Q: The target is the putative Se/S carrier protein-like domain-containing protein from Petrotogaceae.

Target sequence: MSENLRTTLDLNEVIIITNYELIEAKKLLEKEKIFSKIFPAPKTVLEACSPVLMISNKDEKKVLKVFENNGIFYKTLIIEKNIIWELLKR

Starting nanobody: QVQLQESGGGLVQAGGSLRLSCAASGSSFRIPRMGWYRQAPGKEREFVATINLLGSTKYADSVKGRFTISRDNAKNTVYLQMNSLKPEDTAVYYCAVPPGPSYSSLDYIDYWGQGTQVTVSS

A: All structures and binding effects here are computed predictions, not experimental measurements.

Q: Numbering each chain sequentially, the first mutant is R33H/P99R, in the nanobody's CDR1 and CDR3. The starting design has no reliable pose to show what either residue touches. What happens?

A: It comes out ahead in the prediction and becomes the incumbent. His33 rests against target Phe73 and Tyr74 and hydrogen-bonds to the Tyr74 backbone, while Arg99 grazes target Phe73 and Lys75. A ring plausibly suits this aromatic patch, but either mutation could be responsible.

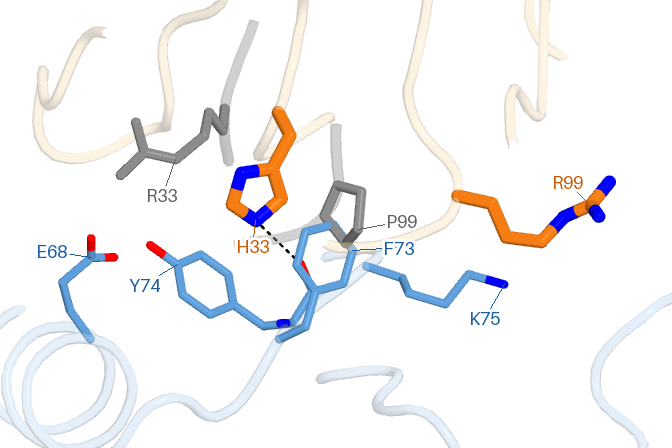
R33H/P99R near target Phe73, Tyr74 and Lys75, with old side chains gray, new ones orange and target residues blue. Only one of the repeated predictions is pictured each time, with dashes for its possible hydrogen bonds; only those that persist from model to model count as bonds in the text.

Q: What about R30S/L54A? Arg30 forms salt bridges with target Glu13 and Glu60, and both packs against Leu77 and shares a backbone hydrogen bond with it. Leu54, in CDR2, lies against helical Leu64 and Lys65.

A: Predicted binding is greatly reduced, and no dependable pose remains. Losing the charge pairs, the nonpolar packing or both could explain it.

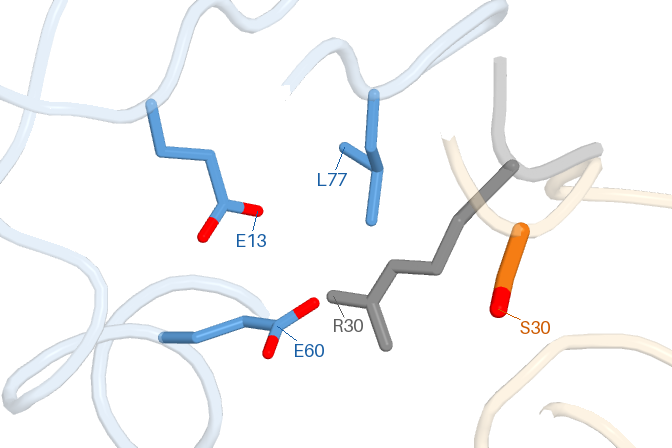
R30S laid onto the incumbent's pose, with target Glu13, Glu60 and Leu77.

Q: Nanobody Pro32 sits against target Tyr74, Lys75 and Thr76, where a loop becomes a strand. How does P32K fare?

A: It falls far behind in the prediction, with its placement uncertain. Proline's compact ring probably both fits here and stiffens CDR1, which a long, flexible lysine cannot do.

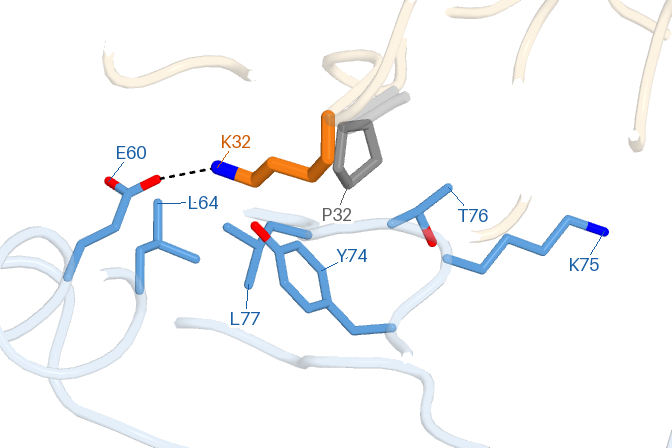
P32K with target Tyr74, Lys75 and Thr76.

Q: And R30N alone, replacing the arginine that reaches target Glu13, Glu60 and Leu77?

A: Predicted binding drops sharply, and the pose is unresolved. Asparagine keeps the backbone groups but is short and neutral, suggesting that arginine's reach and charge matter.

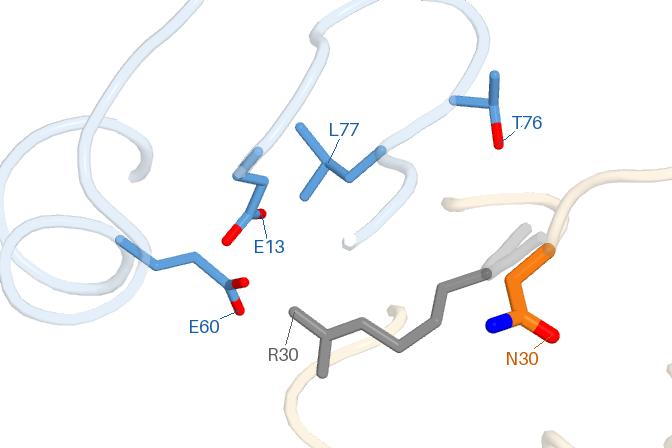
R30N with target Glu13, Glu60 and Leu77.

Q: Phe29 in CDR1 leans on the target strand at Thr76 and Ile78. What does F29V do?

A: Predicted binding is essentially unchanged, so the incumbent stays. Valine touches the same two residues, and the aromatic ring appears dispensable.

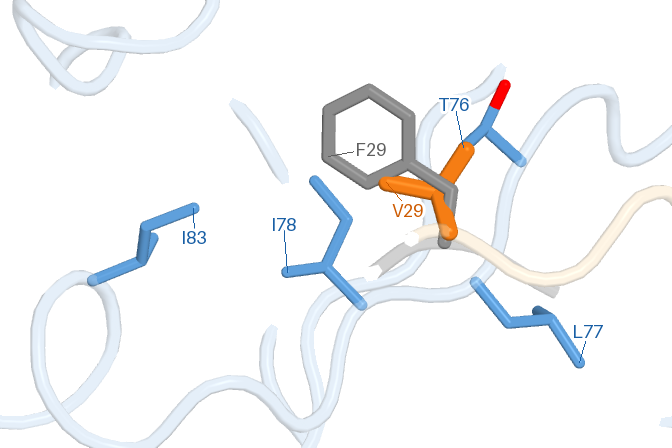
F29V with target Thr76 and Ile78.

Q: Its neighbor Ser28 only brushes target Glu80. What comes of S28K?

A: The two designs are about level in the prediction, and Ser28 stays. Lysine skims target Thr44 without pairing with Glu80, so its charge seems to find no use.

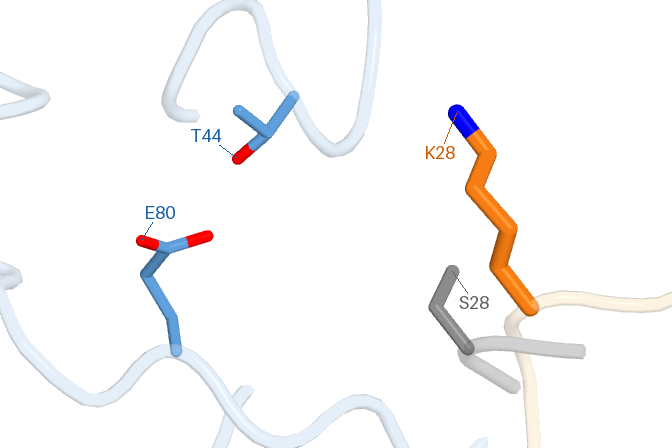
S28K with target Thr44 and Glu80.

Q: F29P/L54M changes the residue on target Thr76 and Ile78 and the one on Leu64 and Lys65. What is the result?

A: Predicted binding hardly changes, and neither mutation is kept. Pro29 retains both partners, Met54 lies against target Lys61, Leu64 and Glu68, and nanobody Pro32 adds contact with target Leu77. Methionine seems a fair substitute for the similarly sized leucine.

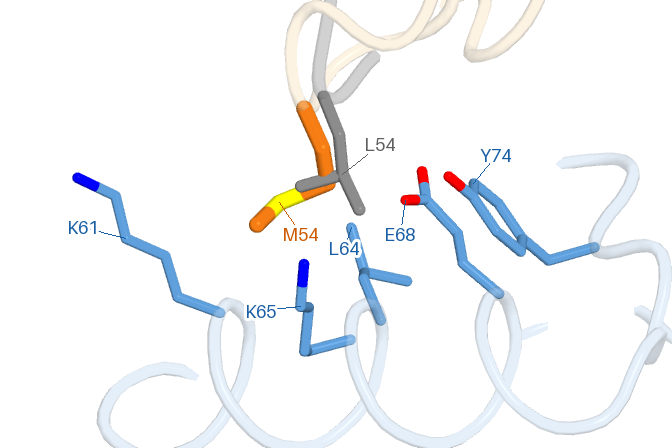
L54M with target Lys61, Leu64, Lys65 and Glu68.

Q: How about S28A/P32E? Ser28 is just within reach of target Glu80, and Pro32 covers Tyr74 through Thr76.

A: This mutant comes out behind in the prediction and lacks a trustworthy pose. Given P32K, losing proline is the likelier cause, though S28A is not tested separately.

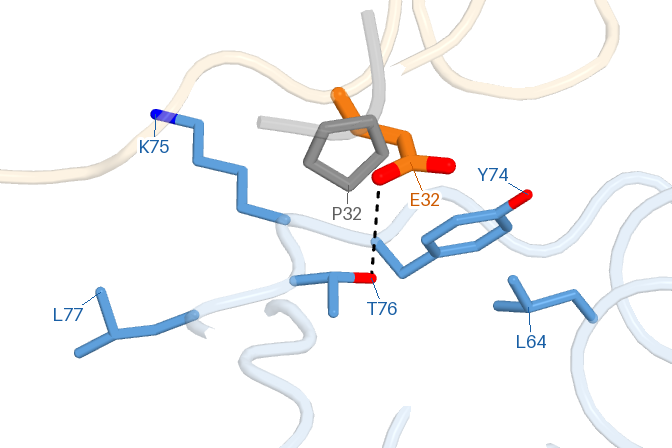
P32E with target Tyr74, Lys75 and Thr76.

Q: Nanobody Arg99 makes only glancing contact with target Phe73 and Lys75. What does R99Y bring?

A: Predicted binding is reduced, with no settled pose. Such faint contacts do not explain the loss; arginine may instead influence the shape of CDR3.

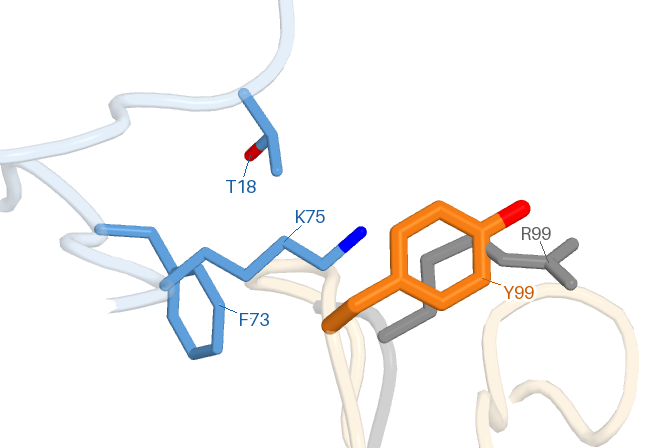
R99Y with target Phe73 and Lys75.

Q: What if F29S puts a small polar residue where phenylalanine meets target Thr76 and Ile78?

A: Predicted binding stays about the same, as does the incumbent. Ser29 lightly touches target Thr76, Leu77 and Ile78, while nanobody Ser28 gains a hydrogen bond to Glu80. Position 29 looks permissive.

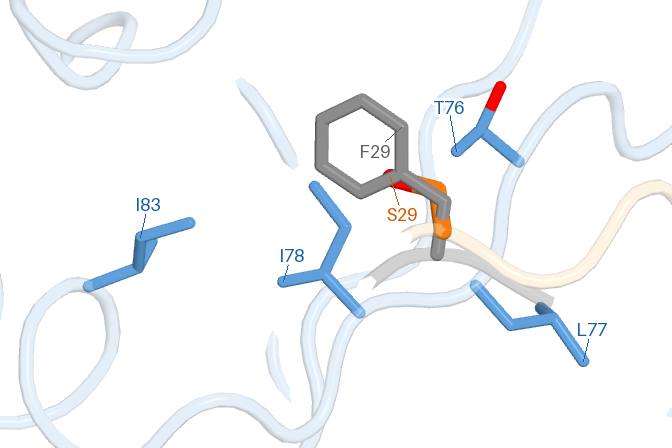
F29S with target Thr76, Leu77 and Ile78.

Q: Leu53 in CDR2 contacts Leu64 on the target's helix and Leu77 on its strand. How does L53W do?

A: Predicted binding is improved, making this the new incumbent. Trp53 keeps both leucine contacts and hydrogen-bonds to target Glu60. Nanobody Arg30 also gains packing against Ile79, and Pro32 against Leu77. Tryptophan probably suits the site because it combines a broad nonpolar face with an NH donor.

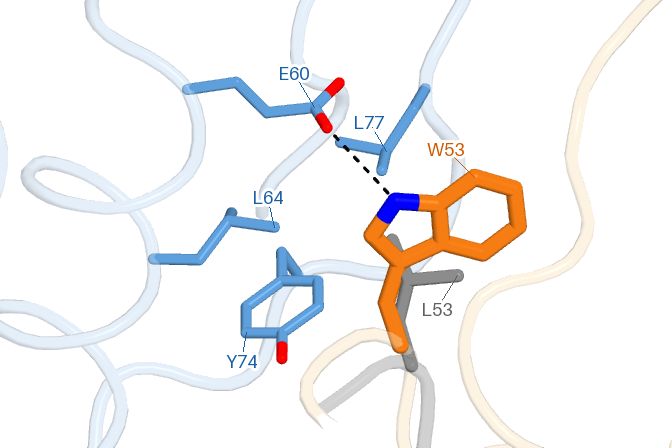
L53W with target Glu60, Leu64 and Leu77.

Q: Pro101 in CDR3 rests on target Phe73. What follows from P101G?

A: It lands far behind in the prediction and cannot be placed reliably. Glycine likely gives up both the ring-to-ring packing and proline's restraint on the loop.

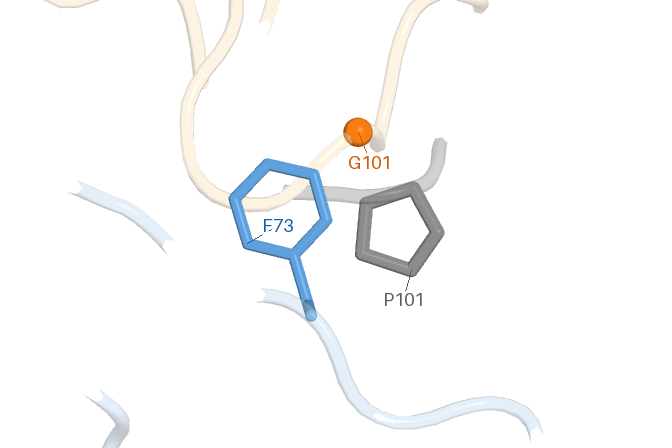
P101G laid onto the incumbent's pose, with target Phe73.

Q: Consider F29S/P32M. Phe29 touches target Thr76 and Ile78, and Pro32 now spans Tyr74 through Leu77.

A: Predicted binding is much reduced, leaving no clear pose. F29S was tolerated in the previous incumbent, so suspicion falls on P32M. Even a nonpolar chain seems unable to replace proline's shape.

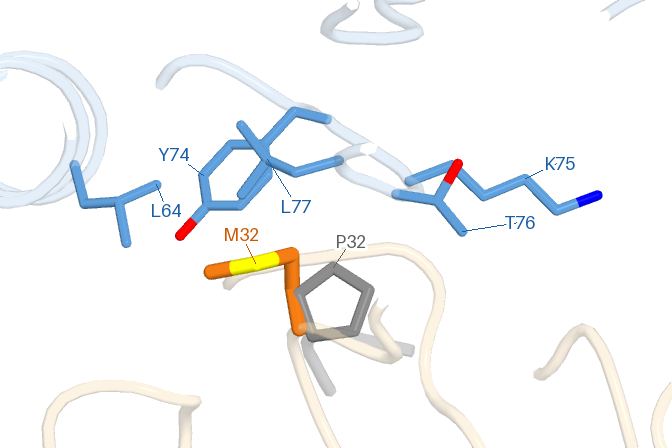
P32M with target Tyr74, Lys75, Thr76 and Leu77.

Q: Asn52 in CDR2 lightly contacts target Glu68 and Tyr74. What happens with N52R?

A: The mutant trails in the prediction, and its pose is uncertain. Despite the nearby negative charge, arginine may be too long for this spot.

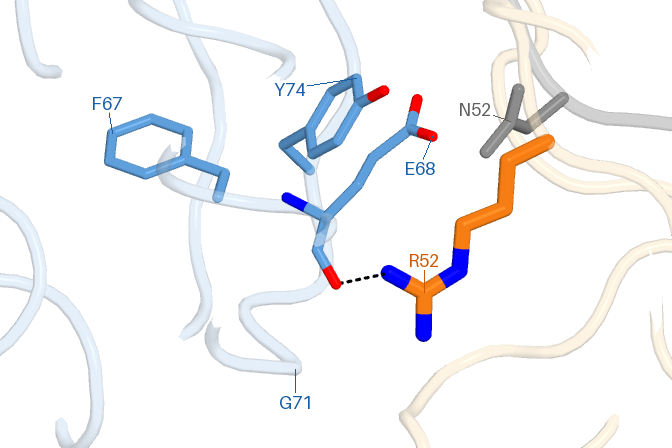
N52R with target Glu68 and Tyr74.

Q: And R30W/P98F? Arg30 pairs with target Glu60, bonds to the Leu77 backbone and packs against Leu77 and Ile79. Pro98, in CDR3, just reaches target Phe73.

A: It comes out far behind in the prediction, without a credible pose. Losing the salt bridge would fit the other Arg30 replacements, but P98F may also disturb CDR3.

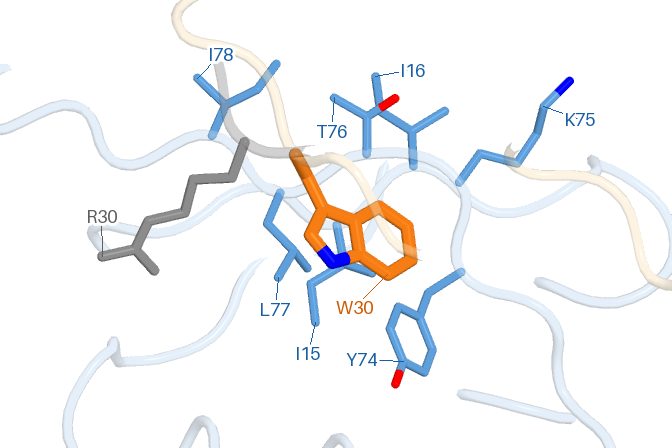
R30W laid onto the incumbent's pose, with target Thr76, Leu77 and Ile78.

Q: Asp110 in CDR3 has only marginal contact with target Lys75. What does D110E do?

A: Predicted binding is greatly improved, and this mutant takes over as incumbent. Glu110 still only grazes Lys75. In CDR1, however, Ser28 gains a hydrogen bond to target Glu80, and Phe29 adds packing against Glu80 and Ile83. The longer acidic side chain may help indirectly, since its own contact does not explain so large a gain.

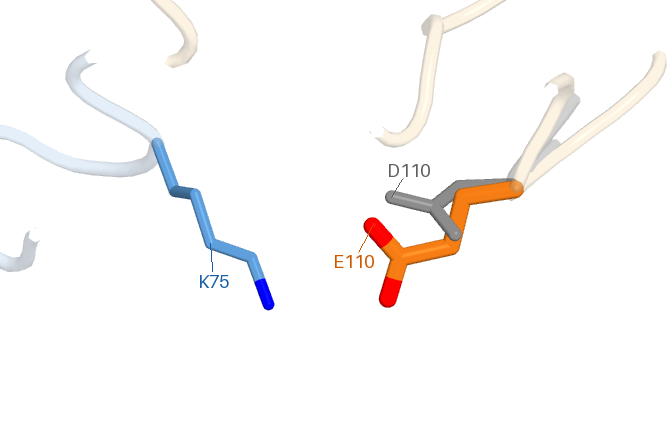
D110E with target Lys75.

Q: Nanobody Leu54 now lies along target Lys61, Leu64 and Lys65. How does L54W fare?

A: Predicted binding falls steeply, and the pose becomes unreliable. With methionine tolerated earlier, the likely problem is tryptophan's rigid bulk against the helix.

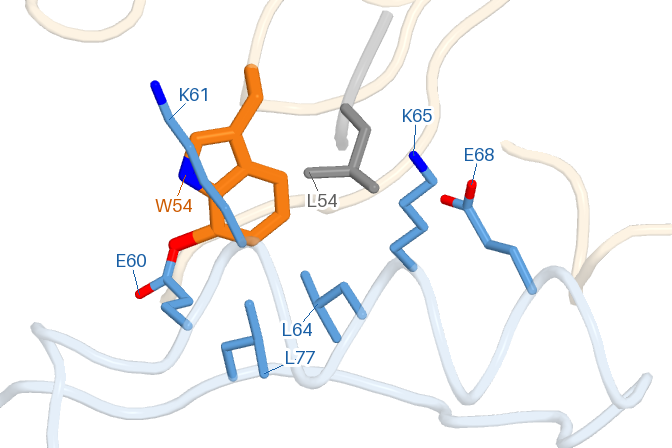
L54W with target Lys61, Leu64 and Lys65.

Q: Which design is best overall?

A: The one carrying R33H/L53W/P99R/D110E. It comes out far ahead of the start in the prediction, with a moderately confident interface.

Its sequence: QVQLQESGGGLVQAGGSLRLSCAASGSSFRIPHMGWYRQAPGKEREFVATINWLGSTKYADSVKGRFTISRDNAKNTVYLQMNSLKPEDTAVYYCAVPRGPSYSSLDYIEYWGQGTQVTVSS

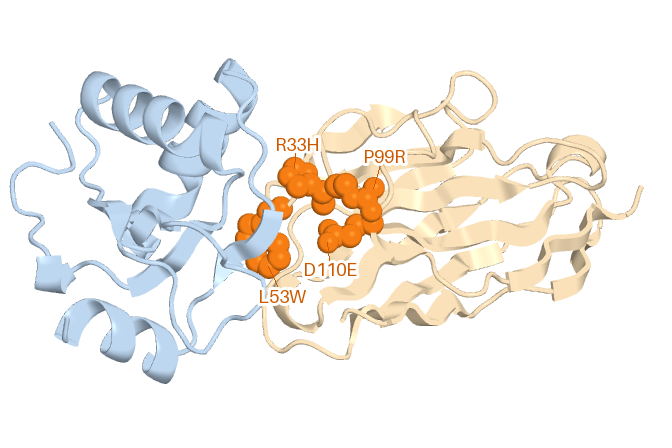
The final complex, with the target pale blue, the nanobody pale orange and side chains that differ from the start as orange spheres.

Q: What does this target want from a binder?

A: The predictions favor a CDR1 fitted to the target's Tyr74-to-Ile79 stretch. Arg30 supplies a long positive side chain for target Glu60 and a backbone bond to Leu77, Pro32 a compact, rigid ring, and His33 packing against target Phe73 and Tyr74.

In CDR2, they favor Trp53 across target Leu64 and Leu77 with a hydrogen bond to Glu60, and a medium-sized nonpolar residue at 54. Small polar Asn52 and Ser56 hydrogen-bond to target Glu68 in the final model. In CDR3, they favor Pro101 against target Phe73, along with Arg99 and Glu110, whose contributions the contacts leave unexplained.

Nanobody positions 28 and 29 tolerated single changes in an earlier incumbent. The predictions argue against replacing Arg30, Pro32 or Pro101, and against arginine at 52, tryptophan at 54 or tyrosine at 99.